# Side-chain replacements in a nanobody against a plant uL6 domain protein

The target was the large ribosomal subunit protein uL6 alpha-beta domain-containing protein from Magnoliopsida.

Target sequence: MEAKFFRFLKLVGVGYKARTEHEGRELFLKLGYSHEVQFTAPPGVRVFCFKPNIICCIGIDRDRVHQFAGAVRICKLHEKYKGKGLSYLEEPRPRLRAW

Starting nanobody, numbered sequentially along the chain: EVQLVESGGGVVQPGGSLRLSCAASGFTFSDYDMYWYRQAAGIERELIASISRGGNTKYVDSVKGRFTISRDNSENTMYLQMNSLRAEDTGLYYCAALRRDGNRIDLTKGGAYWGQGTLVTVSS

All structures and binding outcomes were computed predictions, and none was tested by experiment.

## 1. Positions 33 and 108

The first candidate changed the binder's aspartate 33 to tyrosine in CDR1 and threonine 108 to isoleucine in CDR3. The pair was predicted to be tolerated, without gain, and the starting design was retained. Asp33 had hydrogen-bonded to target His78, whereas Tyr33 found no lasting partner. Ile108 rested against target Thr40, which threonine had only grazed. The binder also shifted, and its Glu44 formed a salt bridge with target Arg73, so gains and losses may have cancelled.

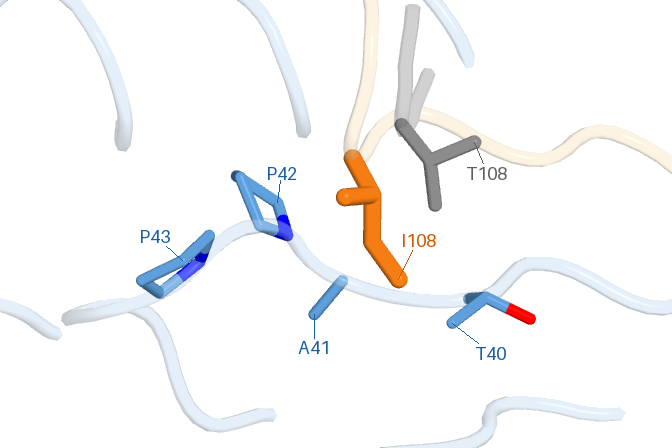
Threonine 108 to isoleucine, with the old side chain in gray, the new one in orange, and target Thr40, Ala41, Pro42 and Pro43 in blue. Only one of the repeated predictions is pictured each time, with dashes for its possible hydrogen bonds; the description keeps to bonds found in a majority of the models.

## 2. Positions 98 and 108

Changing leucine 98 to valine and threonine 108 to leucine, both in CDR3, was predicted to weaken binding greatly. Leu98 had lain against Ile74 on a target helix. The shorter valine may have fallen short of that surface, but the candidate could not be placed reliably, and neither replacement could be singled out.

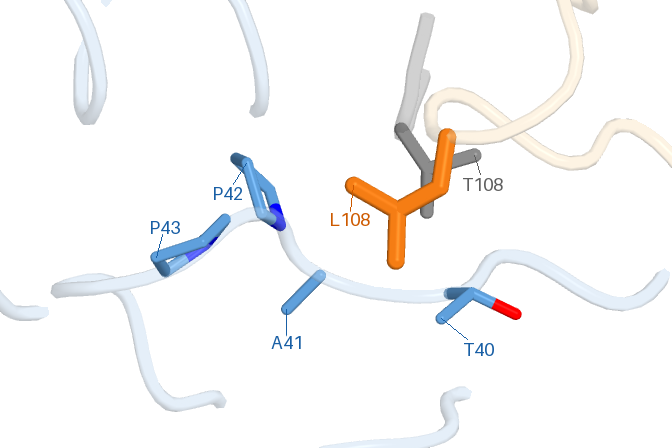
Threonine 108 to leucine, beside target Thr40 through Pro43.

## 3. Positions 33 and 98

This candidate combined aspartate 33 to asparagine with leucine 98 to isoleucine. It was superior by the score and became the best design so far. The binder settled into a different position, where Asn33 lacked the hydrogen bond to target His78, and Ile98 only brushed target Ala71 instead of meeting Ile74. These local losses did not explain the gain, which may have come from the repositioning as a whole.

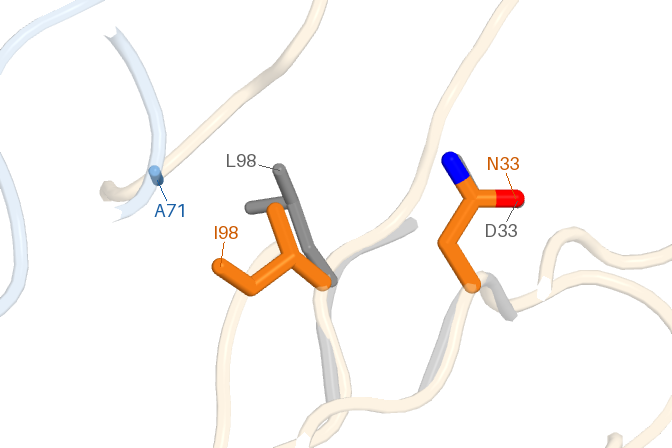
Leucine 98 to isoleucine and aspartate 33 to asparagine, shown with target Ala71 and the old binder laid onto the new pose.

## 4. Position 104

A single CDR3 replacement, arginine 104 to glutamine, was predicted to be severely damaging. Arg104 had lain along Gln38 and hydrogen-bonded to Thr40, both on a target strand. No dependable complex emerged with glutamine, which can also donate hydrogen bonds, suggesting that arginine's reach or charge mattered.

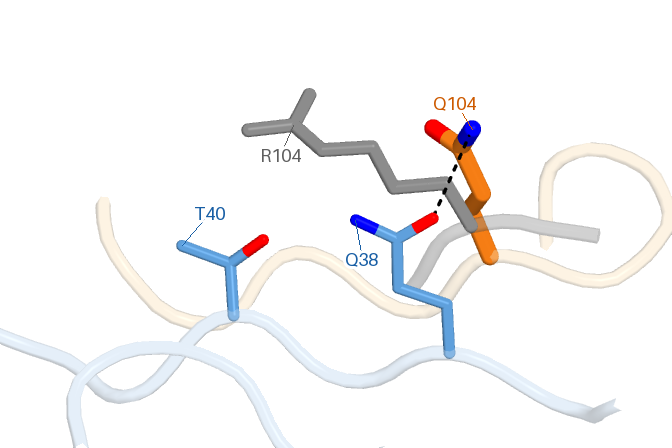
Arginine 104 to glutamine, with target Gln38 and Thr40.

## 5. Positions 53 and 108

With arginine 53 to threonine in CDR2 and threonine 108 to arginine, the nanobody was predicted to bind more weakly than the best design so far. Position 53 had no persistent contact before or after, and Arg108 leaned on target Thr40 as threonine had. The contacts offered no clear reason for the decline.

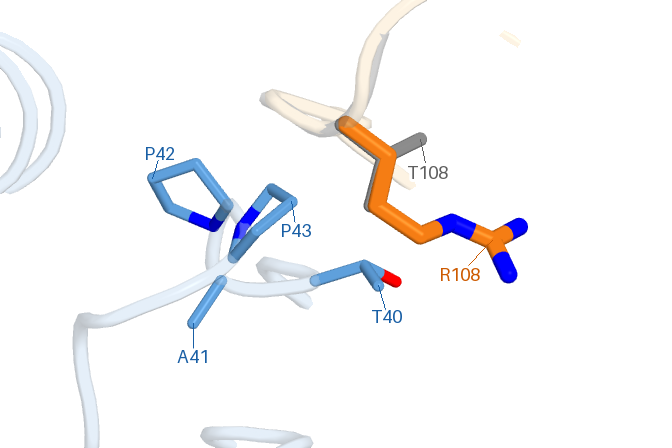
Threonine 108 to arginine, next to target Thr40 through Pro43.

## 6. Positions 103 and 108

The CDR3 replacements asparagine 103 to histidine and threonine 108 to tyrosine gave a candidate far inferior by the score. Asn103 had touched target His35 and formed a backbone hydrogen bond with target Gln38, while Thr108 had met target Thr40. Larger rings at either end of this segment might have disturbed its fit, although there was no trustworthy structure in which to check.

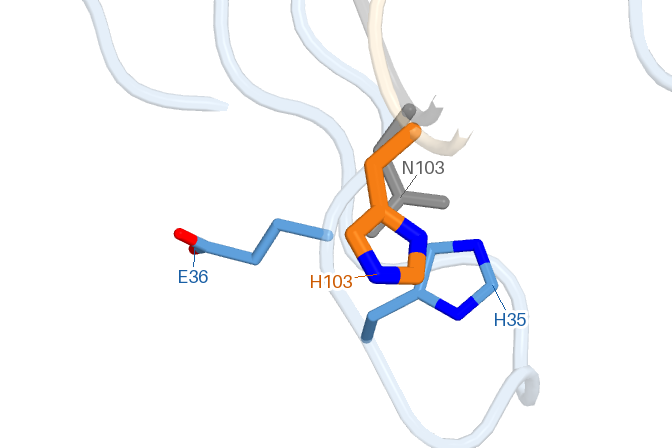
Asparagine 103 to histidine, near target His35 and Glu36.

## 7. Positions 106 and 107

Aspartate 106 to tyrosine and leucine 107 to aspartate, both in CDR3, were together predicted to weaken binding sharply. The binder's placement became uncertain. Asp106 had only skimmed target Thr40, but Leu107 had bonded to that residue backbone to backbone and nestled against target Pro42 and Phe68. A carboxylate would probably suit this nonpolar patch poorly, though Tyr106 may also have contributed.

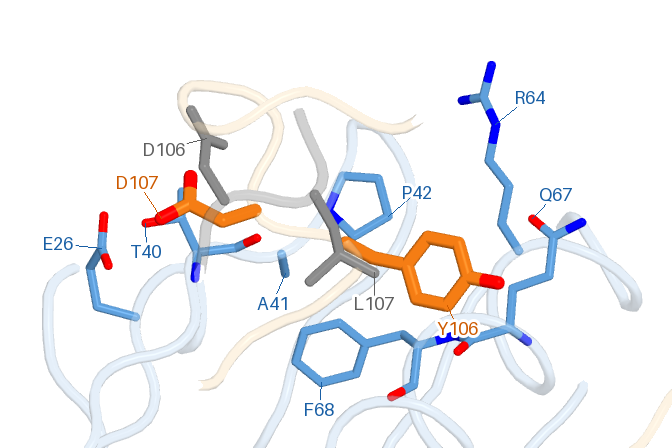
Leucine 107 to aspartate and aspartate 106 to tyrosine, laid onto the earlier design's pose, with target residues including Thr40, Pro42 and Phe68.

## 8. Position 106

Aspartate 106 to threonine, made alone, was predicted to be highly damaging. No convincing binding arrangement remained, a loss that the faint contact between Asp106 and target Thr40 could not explain. Aspartate may have supported the shape of CDR3 or balanced the binder's nearby positive charges.

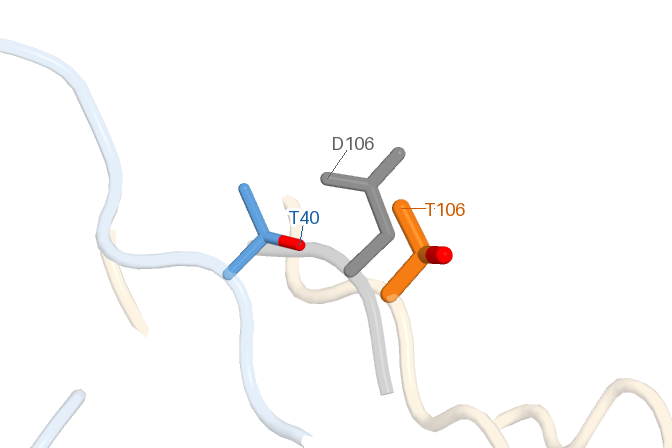
Aspartate 106 to threonine, beside target Thr40.

## 9. Positions 101 and 108

A candidate carrying aspartate 101 to glutamate and threonine 108 to serine, both in CDR3, was predicted to bind more tightly. It became the best design so far. Neither acid at position 101 engaged the target steadily. The smaller Ser108 gave up threonine's packing against target Thr40 for light contact with Thr40, Ala41 and Pro42, while the binder's framework Leu47 gained contact with target Ala71. Less bulk may have let the binder settle against the helix, but the replacements were not tested separately.

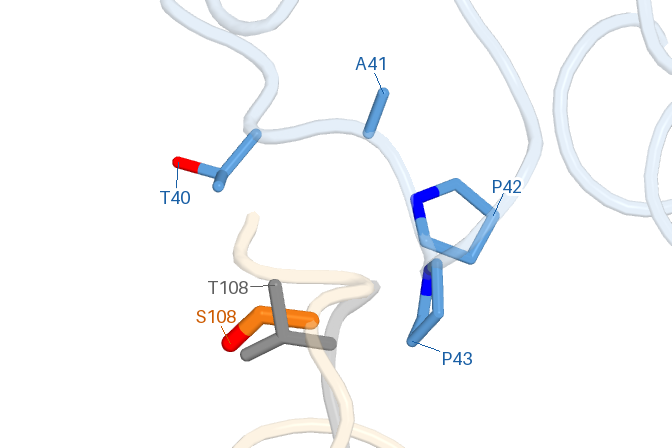
Threonine 108 to serine, with target Thr40 through Pro43.

## 10. Positions 106 and 107

Pairing aspartate 106 to threonine with leucine 107 to valine was far inferior by the score to the best design so far. The complex could no longer be modelled with confidence. Thr106 alone had produced the same result in candidate 8, and valine may additionally have been too short to replace leucine against target Pro42 and Phe68.

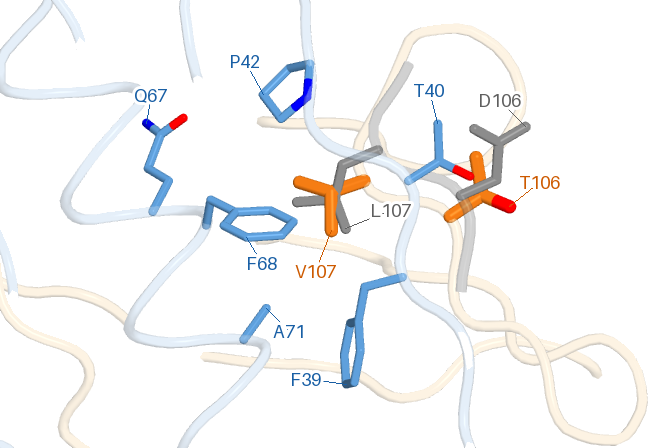
Leucine 107 to valine and aspartate 106 to threonine, with target residues including Thr40, Pro42 and Phe68.

## 11. Positions 58 and 107

Lysine 58 to asparagine in CDR2, together with leucine 107 to valine, was predicted to weaken binding substantially. Lys58 had rested on target Ile74 and hydrogen-bonded to the backbone of Ile74 and Cys75, at the end of the helix. Both replacements shortened side chains that reached the target, so either could have accounted for the lack of a reliable complex.

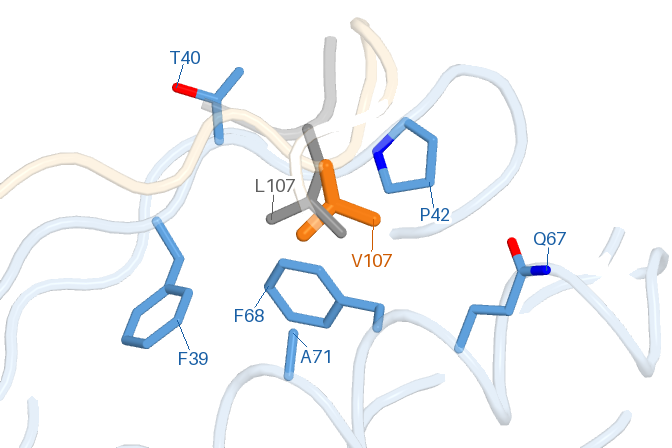
Leucine 107 to valine, among target Phe39, Thr40, Pro42, Gln67, Phe68 and Ala71.

## 12. Positions 103 and 105

After asparagine 103 to isoleucine and isoleucine 105 to glutamine in CDR3, the nanobody was predicted to bind far more weakly. It adopted no well-defined position. Both original residues had made backbone hydrogen bonds to the target strand, and the Ile105 side chain had lain against target Phe39. Polar glutamine may have matched that ring poorly, or branched Ile103 may have fitted badly beside target His35.

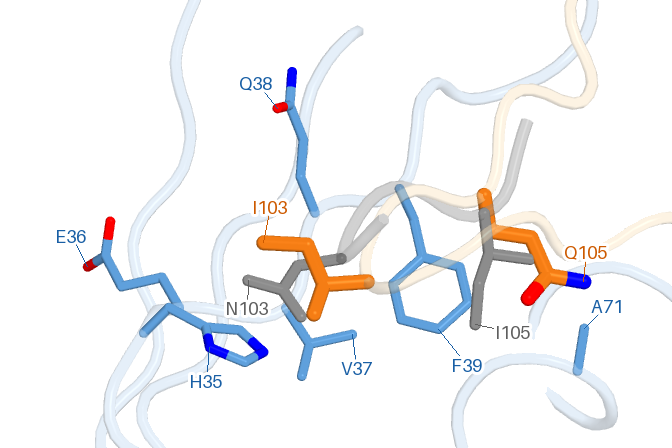
Isoleucine 105 to glutamine and asparagine 103 to isoleucine, with target His35 through Phe39 and Ala71.

## 13. Positions 57 and 104

The combination of threonine 57 to alanine in CDR2 and arginine 104 to tyrosine was predicted to be very damaging. No credible interface was obtained. Thr57 had made no stable contact, whereas Arg104 had engaged target Gln38 and Thr40. In light of candidate 4, losing arginine was the likelier cause.

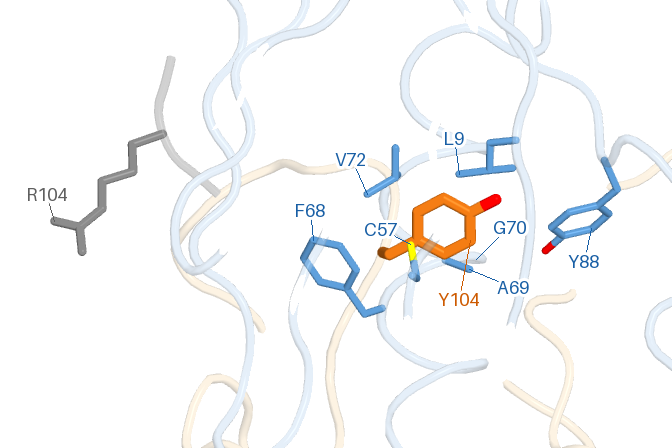
Arginine 104 to tyrosine, laid onto the earlier design's pose, with target residues including Phe68, Ala69, Gly70 and Val72.

## 14. Position 58

On its own, lysine 58 to tyrosine was predicted to weaken binding greatly. The binder's location on the target became ambiguous. Backbone carbonyls at the end of a helix, here those of target Ile74 and Cys75, are natural partners for lysine's flexible, positively charged tip. A rigid, neutral ring probably could not reproduce that interaction.

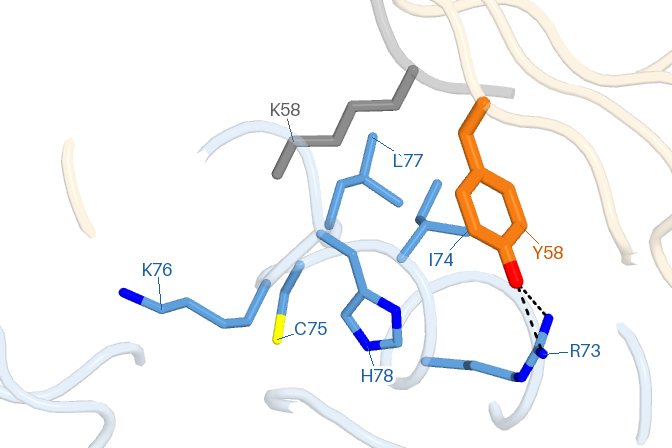
Lysine 58 to tyrosine, beside target Arg73 through His78.

## 15. Position 50

Changing serine 50 to methionine in CDR2 was predicted to strengthen binding, and this candidate became the best design so far. Both side chains contacted target Ile74, so the gain involved no new partner. Methionine's longer, largely nonpolar chain probably covered the isoleucine more fully than the small, polar serine had.

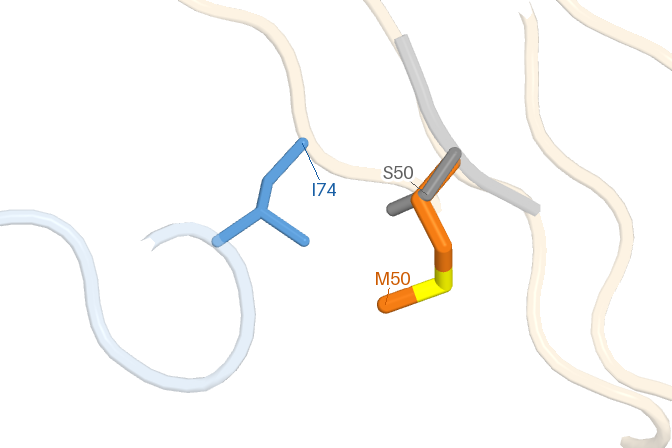
Serine 50 to methionine, against target Ile74.

## 16. Positions 105 and 109

Isoleucine 105 to leucine and lysine 109 to serine, both in CDR3, left the score about level with the best design so far and were not carried forward. Leu105 preserved the backbone hydrogen bonds to target Gln38 and Thr40 and the packing against Phe39, suggesting that a similar aliphatic residue sufficed. Ser109, like lysine, scarcely reached target Pro43. The binder's Leu47 lost its contact with target Ala71 at no evident net cost.

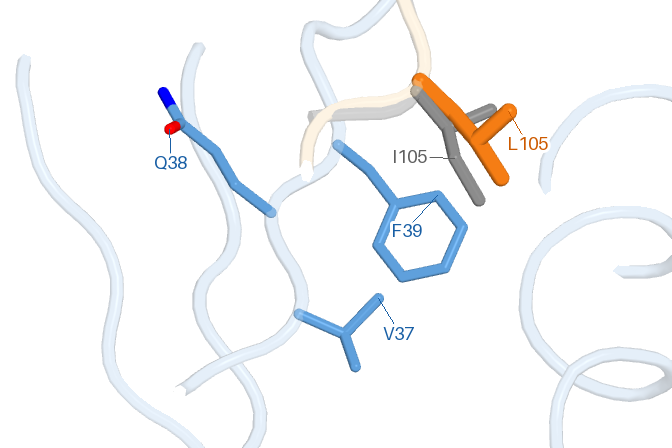
Isoleucine 105 to leucine, along target Val37, Gln38 and Phe39.

## 17. Positions 103 and 109

Asparagine 103 to tyrosine with lysine 109 to leucine was predicted to be tolerated, but it did not displace the best design so far. Tyr103 kept the backbone bond to target Gln38 and the packing against His35, added contact with Val37, and hydrogen-bonded to Ser34 instead of His35. Leu109 settled onto target Pro43, which lysine had hardly met, while the binder's Leu107 exchanged target Pro42 for Ala71. The new contacts thus brought no net advantage.

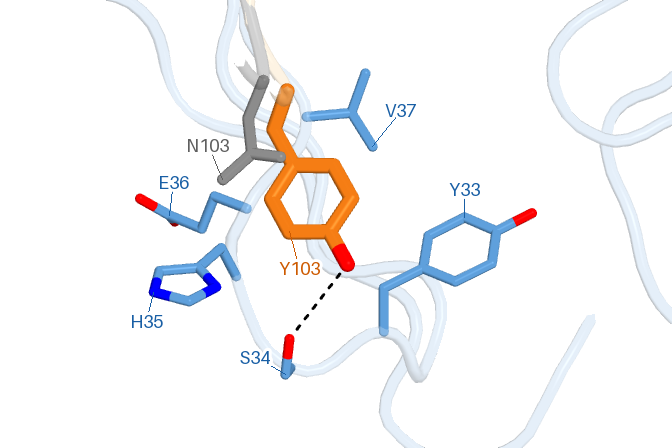
Asparagine 103 to tyrosine, with target Tyr33 through Val37.

## 18. Positions 58 and 104

A candidate with lysine 58 to phenylalanine and arginine 104 to serine was predicted to bind much more weakly. No reliable complex was found. Phenylalanine could not supply lysine's hydrogen bond to the target Cys75 backbone, and serine was probably too short to span target Gln38 and Thr40. Both positions had already been sensitive to single replacements.

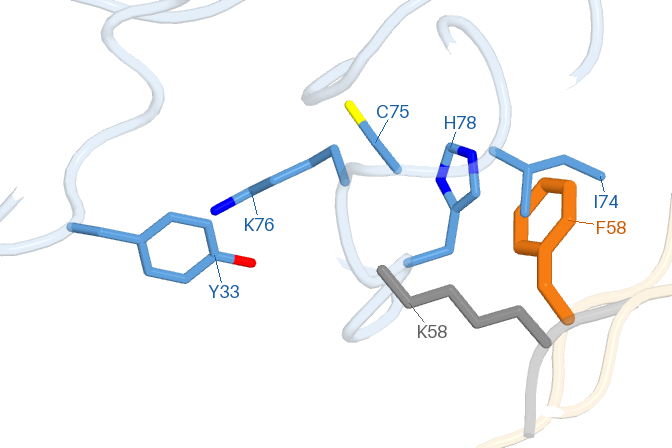
Lysine 58 to phenylalanine, with target Tyr33, Ile74, Cys75, Lys76 and His78.

## 19. Positions 50 and 107

Returning methionine 50 to serine while changing leucine 107 to valine was predicted to be severely damaging. The binder could not be positioned with confidence. Losing methionine against target Ile74 presumably cost something, but candidate 9 had formed a defined complex with Ser50 and differed from this one only at position 107. That comparison implicated valine, probably because it lacked leucine's reach toward target Pro42 and Phe68.

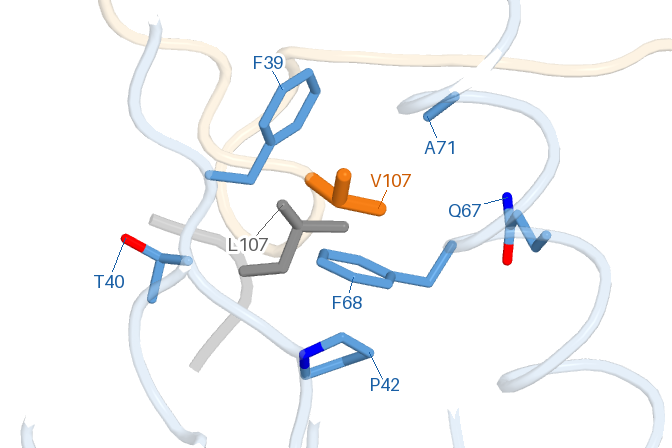
Leucine 107 to valine, shown with target Phe39, Thr40, Pro42, Gln67, Phe68 and Ala71.

## The final design

Candidate 15 was the best overall, far superior by the score to the starting design and with a confidently predicted interface. It carried aspartate 33 to asparagine, serine 50 to methionine, leucine 98 to isoleucine, aspartate 101 to glutamate and threonine 108 to serine.

Final sequence: EVQLVESGGGVVQPGGSLRLSCAASGFTFSDYNMYWYRQAAGIERELIAMISRGGNTKYVDSVKGRFTISRDNSENTMYLQMNSLRAEDTGLYYCAAIRREGNRIDLSKGGAYWGQGTLVTVSS

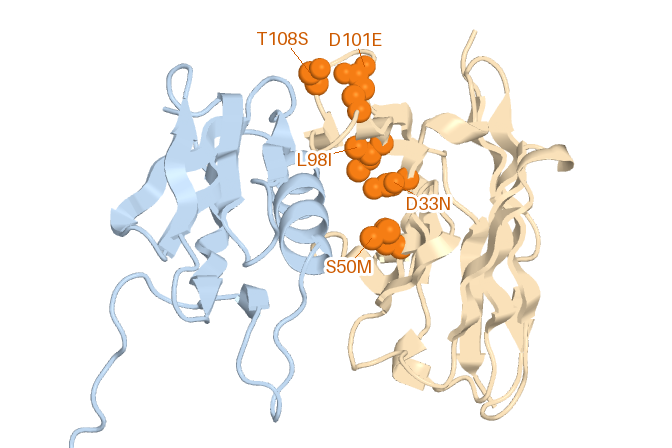
The whole final complex, with the target in pale blue, the binder in pale orange, and side chains that differ from the start as orange spheres.

## What the predictions favored

The predictions favored a binder that engaged both a target strand and a helix. In CDR3, the backbones of Asn103, Ile105 and Leu107 paired with target Gln38 and Thr40. The preferred side chains were a long, positive arginine at 104, an aliphatic isoleucine or leucine at 105 against target Phe39, and leucine at 107 against target Pro42 and Phe68. Aspartate was favored at 106 despite its minimal contact, while position 103 accommodated asparagine or tyrosine.

On the helix, the binder's Leu47, Met50 and Lys58 gathered around target Ile74. Nonpolar methionine was preferred to serine at 50, the only gain traced to a single replacement, and lysine at 58 supplied a flexible donor for the target backbone. The framework completed the interface, with Tyr37 and Trp114 against target Gln67, Glu44 against target Arg62 and His66, and Arg45 in a salt bridge with target Asp63, although these positions were never varied. Asn33 with Ile98, and Glu101 with Ser108, were predicted to be advantageous as pairs.

The predictions argued against replacing the binder's Lys58, Arg104 or Asp106, or shortening Leu107. A charge at 107, a polar residue at 105 and bulky residues at 108 also appeared in inferior candidates, but always alongside another replacement, so the case for avoiding them was less certain.